The target is a plasmid recombination enzyme from Bacillota, or possibly one domain of it.

Target sequence: MERTISAMVGKGSVNHNSRKFKAENVDGERSYLNIDYCNEPIKKIYHELFDEALKRYNEKQTRADRRIENYYEKIRNSKQEKPFHELILQIGDKENMSAESENGQLARQILDEYYRGFQERNPYLKVFSAHLHMDEATPHLHIDFVPFTTGSKRGLDTRVSLKQALAAQGFKGGTRGNRFTN

Starting minibinder: MKTYEERLREAEAELERKMKTPDHIMQMLISQAISIIRLVGGFESWRVDADPEKRVVRLILRR

Co-folded model of the target and the binder:
Amino acid sequence: MERTISAMVGKGSVNHNSRKFKAENVDGERSYLNIDYCNEPIKKIYHELFDEALKRYNEKQTRADRRIENYYEKIRNSKQEKPFHELILQIGDKENMSAESENGQLARQILDEYYRGFQERNPYLKVFSAHLHMDEATPHLHIDFVPFTTGSKRGLDTRVSLKQALAAQGFKGGTRGNRFTN
Amino acid sequence: MKTYEERLREAEAELERKMKTPDHIMQMLISQAISIIRLVGGFESWRVDADPEKRVVRLILRR
Repeated sequence: MERTISAMVGKGSVNHNSRKFKAENVDGERSYLNIDYCNEPIKKIYHELFDEALKRYNEKQTRADRRIENYYEKIRNSKQEKPFHELILQIGDKENMSAESENGQLARQILDEYYRGFQERNPYLKVFSAHLHMDEATPHLHIDFVPFTTGSKRGLDTRVSLKQALAAQGFKGGTRGNRFTN
Repeated sequence: MKTYEERLREAEAELERKMKTPDHIMQMLISQAISIIRLVGGFESWRVDADPEKRVVRLILRR
């Protein structure tokens, strides 16, 4: 028996993940098996993460046009960073794996256990929305998070940065010269 | 023979080699997939299918 574990970047549709709007590929009869771990407003998370760093940054700006009124809006309009990212994890060993089968229920248990440890393993990826779906073709988990770094020397000292958040967790990427010689 | 933990370390290393200089996003995806393998239990063989352009990592385990 094969078992497929998939990890991928998602589109980040919080309404779809929370099942506020049913998509065509959703079997509503199985929605009762879903788990909604959290669904906090992203702006609340931005306030929790960044308000103090924003205050410190703005206090240093002598020009009013350098001050940031709304950090979430600044990031939402940025070409450099996205306001949040989505991780999708899926367990299925064949197409059309039934969520009600023993294999589907085992996948549900594994994804649930994986998620409950996620934030501890990923301290720089602040989760604000997370849902386990059993009402689609295969069991899968959506995790939406705001990536941040602390101790930054430029901009806010705590700021949005996917690259630096992942680097702080050891995901620095390879260097082209070094990797090509390996 | 090899322990389960040794098999996990080998799977992670092979994923990194096959992708050749994975970027930070792909490294994170590999790490999350490996975290799930630790929960799945024993397997005898495995293969990897990764697509860096689509930002997808798949591990196919056989018992």

Nothing here is measured in the laboratory, and every structure and outcome is a computed prediction.

The first trial, Met28Phe in the binder's second helix, is predicted to be tolerated, without gain. Methionine lies against target Leu87, Leu166 and Phe171, and the ring keeps these partners while reaching Phe118 and Leu125. This hydrophobic patch seems to accept either side chain. The starting design remains the reference for comparison.

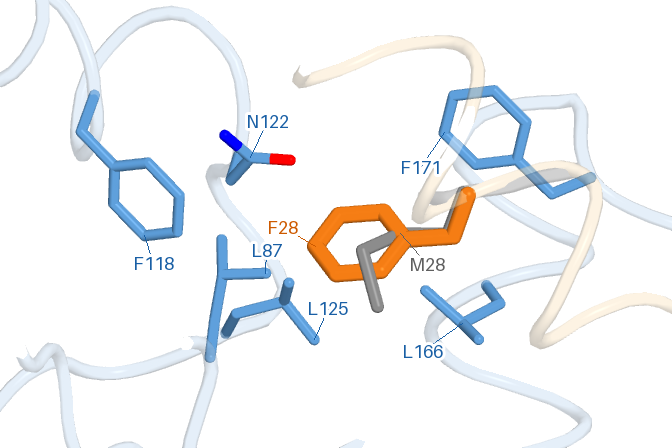
Met28Phe near target Leu87, Phe118, Leu166 and Phe171, with the old side chain gray, the new one orange and target residues blue. Throughout, dashed lines are the polar contacts of just the one model drawn; the text goes by what most predictions agree on, which may be fewer bonds.

Pro22Asp, Gln32Asn and Ser35Ile together are expected to reduce affinity. Loop position 22 loses its backbone hydrogen bond to target Gly174. In the second helix, Gln32 hydrogen-bonds to target Tyr114 and Asn122, whereas the shorter asparagine reaches only Tyr114. Ile35 adds contact with target Arg121, which apparently does not compensate.

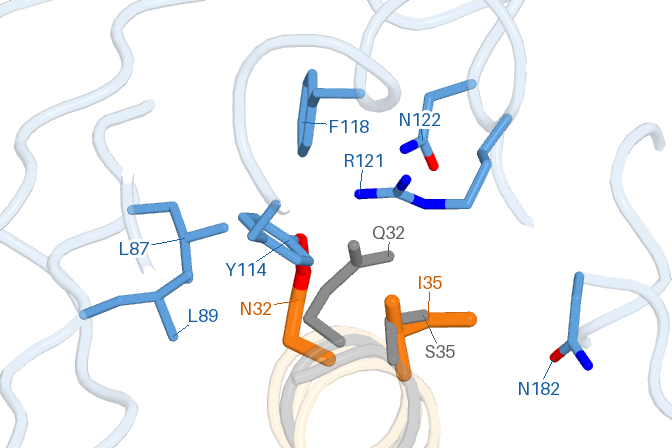
Gln32Asn and Ser35Ile near target Leu87, Tyr114, Arg121 and Asn122.

The combination of His24Phe, Val40Lys and Leu59Gln is predicted to be severely damaging. In the second helix, His24 touches target Lys163, Leu166 and Phe171, but phenylalanine finds no stable partner, and lysine gives up valine's hydrophobic contact with target Ile110. Gln59, in the second strand, retains the backbone bond to target Ile5. The binder settles differently, and no single change can be blamed.

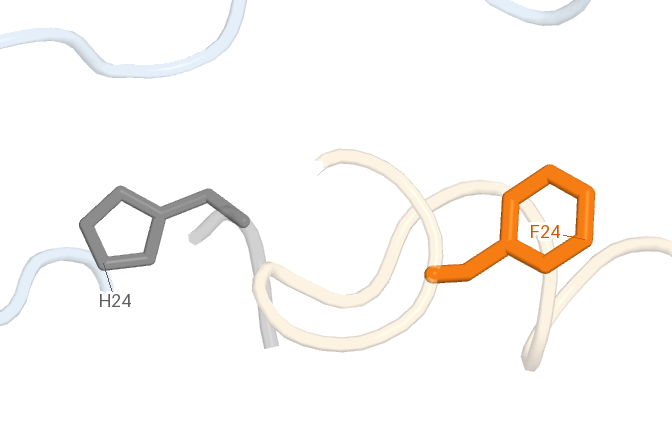
His24Phe, with the old binder laid onto the new pose and no target residue near enough to draw.

With Pro22Asn, His24Phe and Ile36Tyr, affinity is expected to fall. Position 22 leaves the target, and Phe24 meets target Leu162 and Lys163 but loses Leu166 and Phe171. Ile36, in the second helix, nestles among target Ile5, Leu89, Ile91 and Tyr114; tyrosine exchanges Leu89 and Ile91 for Ile110. Its bulk and hydroxyl may suit this hydrophobic site poorly, and the binder moves.

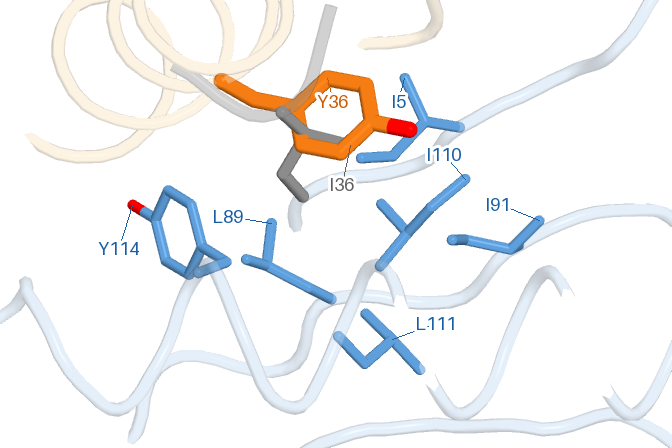
Ile36Tyr near target Ile5, Leu89, Ile91, Ile110 and Tyr114.

Arg55Glu, in the second strand, is predicted to be tolerated and leaves the reference unchanged. Both residues rest against target Val9 and share a backbone hydrogen bond with it. That bond needs no particular side chain, which probably explains why reversing the charge matters so little.

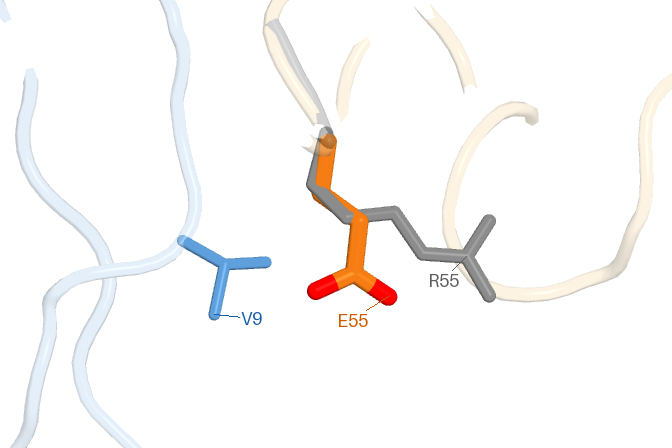
Arg55Glu beside target Val9.

Ser35Asp, Arg55Trp and Leu59Ser are expected to reduce affinity sharply. Position 35 leaves target Tyr114 for Phe180 as the binder is displaced, and positions 55 and 59 lose their backbone bonds to target Val9 and Ile5. Side chains may therefore affect strand pairing indirectly, although these three changes cannot be separated.

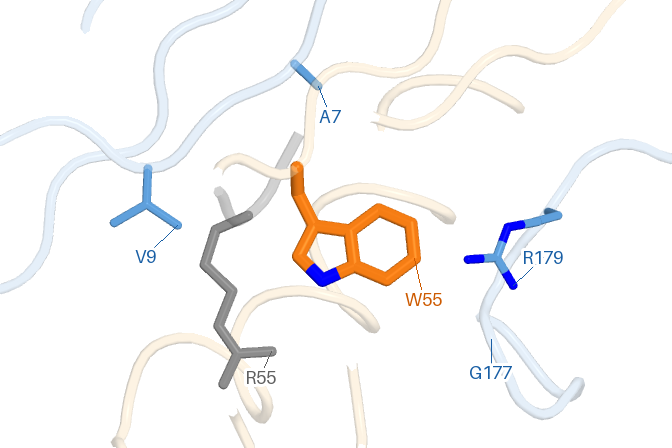
Arg55Trp near target Ala7, Val9 and Arg179.

Pro22Ser, Ile37Asp and Leu61Glu are jointly predicted to be tolerated, and none is carried forward. Ser22 preserves the backbone bond to target Gly174. Asp37, in the second helix, largely surrenders isoleucine's contact with target Ile5, while Glu61 adds a salt bridge to its backbone bond with target Arg3. Binder Arg62 loses its salt bridge to target Glu2, so gains and losses may cancel.

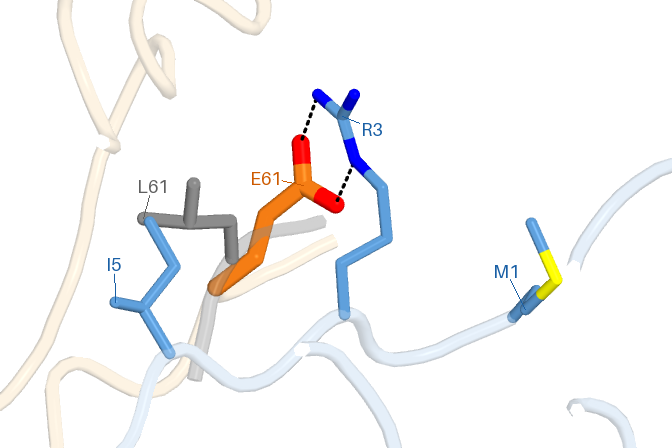
Leu61Glu near target Met1, Arg3 and Ile5.

A large drop in affinity is expected from Ser31Asn, Val40Lys and Arg58Phe. In the second helix, Asn31 only grazes target Phe171, against which serine fits, and Lys40 trades target Ile110 for a salt bridge with Glu113. On the strand, Phe58 keeps target Ser6 but loses Thr4, and the binder is repositioned. Both trials containing Lys40 fare badly, suggesting, without proving, that this position needs a nonpolar residue.

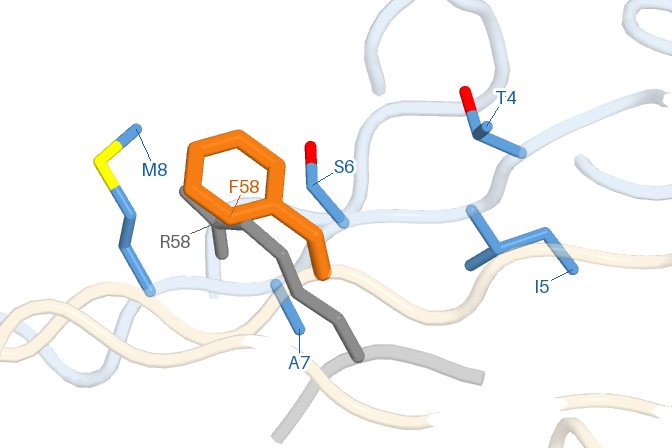
Arg58Phe near target Thr4 and Ser6.

His24Pro, Arg55Glu and Arg63Asn are predicted to be advantageous, and this design becomes the reference. Proline, often comfortable at the start of a helix, keeps target Leu166 and Phe171 and exchanges Lys163 for Lys172. Glu55 retains its contacts with target Val9. At the C-terminus, where arginine hardly reaches target Met1, asparagine forms a backbone bond with it and a hydrogen bond to Arg3, extending the strand pairing. Since Arg55Glu alone is neutral, the gain probably involves one or both of the other changes.

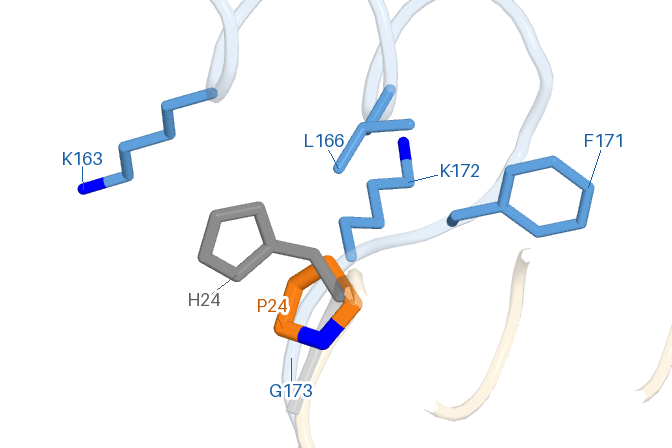
His24Pro near target Lys163, Leu166, Phe171 and Lys172.

Leu29Tyr, Trp46Ser and Val48Thr are predicted to be highly damaging. In the reference, Leu29 of the second helix lies against target Ala7 and Met8, while Trp46 and Val48 of the first strand touch target Asn182. None of the replacements holds a lasting contact, and the binder changes position. Removing hydrophobic bulk from the strand might also weaken the binder's own fold.

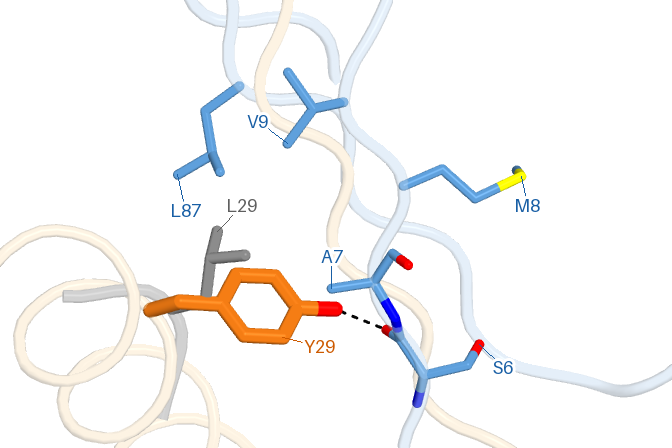
Leu29Tyr near target Ala7, Met8 and Val9.

Glu55Met is predicted to be tolerated, with no advantage, so glutamate stays. Methionine keeps both the backbone bond and the contact with target Val9. Flexible side chains seem interchangeable here, whether positive, negative or uncharged.

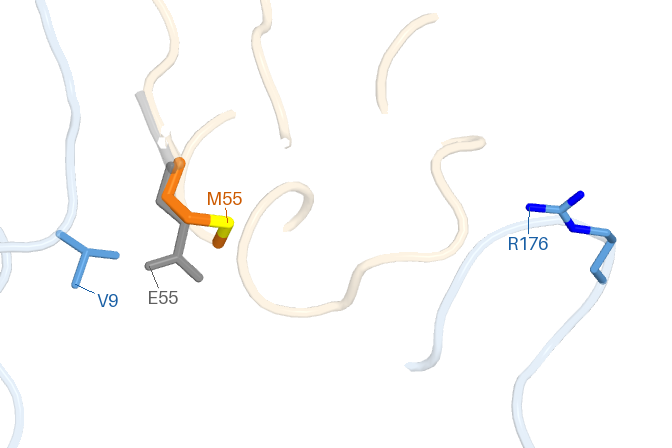
Glu55Met near target Val9 and Arg176.

Thr21Asn, at the end of the first helix, is expected to reduce affinity. Asparagine retains threonine's backbone bond to target Thr175 and adds a hydrogen bond to the backbone of target Gly174. These contacts do not explain the decline, though farther away binder Lys18 and Ala50 lose target Asn182 and Phe180, respectively.

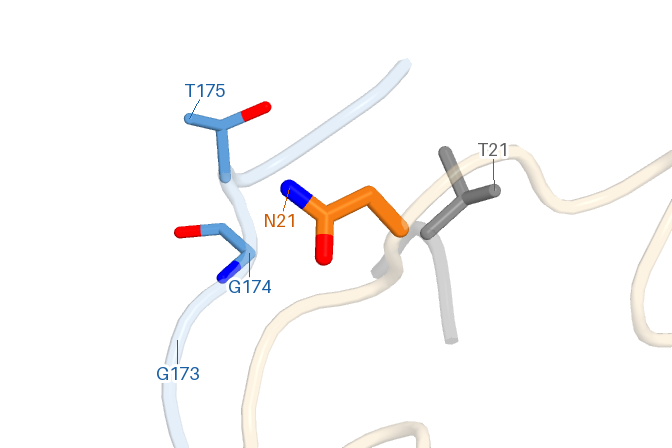
Thr21Asn near target Gly173, Gly174 and Thr175.

Pro22Ser alone is expected to enhance affinity and gives the new reference. In this background, both proline and serine only skim the target loop around Gly173, so direct contact offers little explanation. Serine may instead let the binder's loop adjust: binder Pro24 and Gln27 gain a contact and a hydrogen bond, respectively, with target Gly173, although backbone bonds to target Thr175 disappear. In the earlier, neutral combination, any benefit may have been masked or may have required this background.

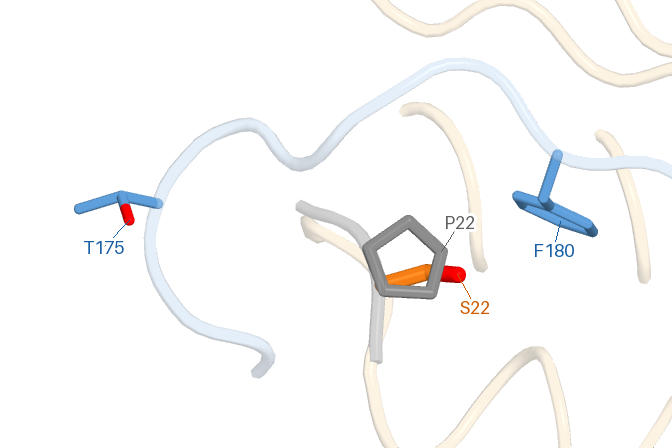
Pro22Ser near target Thr175 and Phe180.

Asp23Thr, in the same loop, is predicted to be tolerated and is not retained. Both side chains lean on target Arg176, suggesting that this contact does not depend on a negative charge.

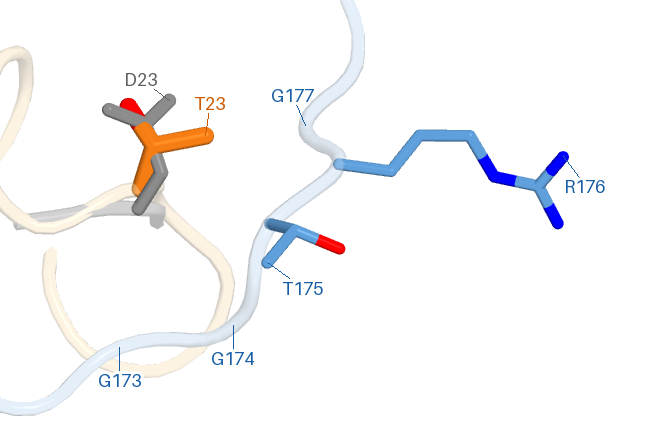
Asp23Thr near target Thr175, Arg176 and Gly177.

For Asp23Ser, Leu29Trp and Arg62Tyr, the prediction is severe damage. Ser23 loses target Arg176, while Tyr62 stays against target Glu2. Trp29 keeps leucine's contacts with target Ala7, Met8 and Val9 and adds Leu87, but binder Ile25 loses target Leu162. The large ring may crowd the helix, consistent with the poor outcome involving Tyr29, though neither change is tested alone.

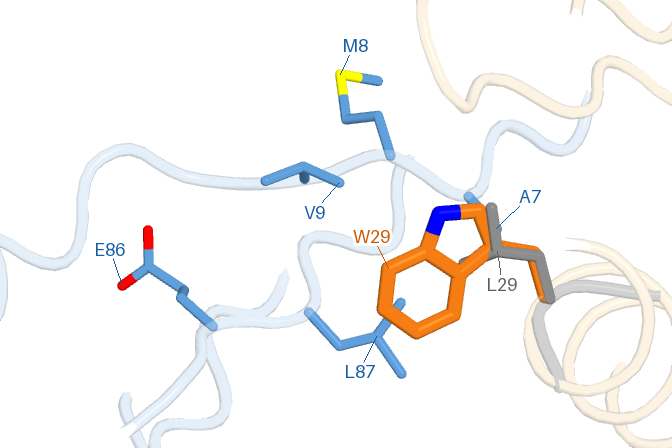
Leu29Trp near target Ala7, Met8, Val9 and Leu87.

Arg47Tyr, in the first strand, is predicted to be tolerated and is not carried forward. Both residues merely brush target Asn182, so this position probably contributes little to the interface.

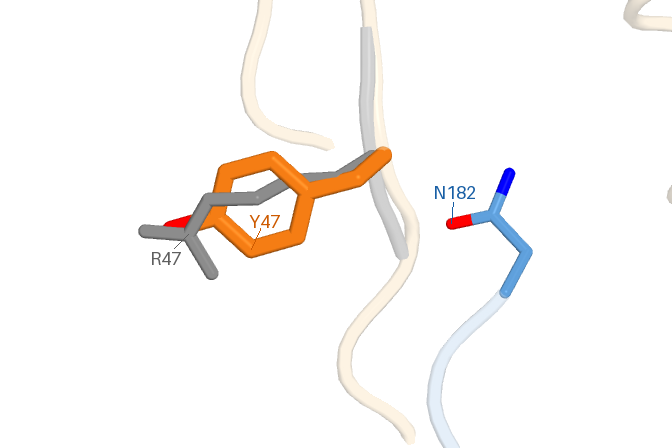
Arg47Tyr beside target Asn182.

The best design overall carries Pro22Ser, His24Pro, Arg55Glu and Arg63Asn. Its interface is modelled with confidence, and it is predicted to bind far better than the starting design.

Final minibinder: MKTYEERLREAEAELERKMKTSDPIMQMLISQAISIIRLVGGFESWRVDADPEKEVVRLILRN

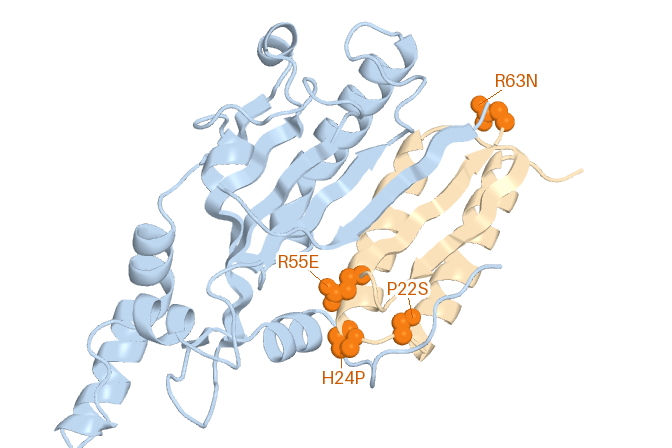
The final complex, with the target pale blue, the binder pale orange and side chains that differ from the start as orange spheres.

The predictions favor a binder that pairs a strand with the target's N-terminal residues and lays a helix across its hydrophobic surface. Binder positions 55, 57, 59, 61 and 63 supply backbone bonds from target Val9 to Met1, with varied flexible side chains accepted at 55 and asparagine at 63 in the best design. Along the helix, the favored pattern is methionine or phenylalanine at 28, aliphatic residues at 25, 29, 36, 39 and 40, and small serines at 31 and 35. Gln27 bonds to the backbone of target Lys172 and Gly173, and Gln32 is long enough to reach both target Tyr114 and Asn122. Thr21, Ser22 and Pro24 suit the turn into this helix, while binder residues 48 to 52 hold the target's C-terminal segment.

The predictions disfavor asparagine at 21 and, less certainly because they appear only in combinations, aromatic residues at 24, 29 and 36, lysine at 40, and changes that disrupt either strand's contacts. An extra contact or salt bridge does not by itself raise predicted affinity.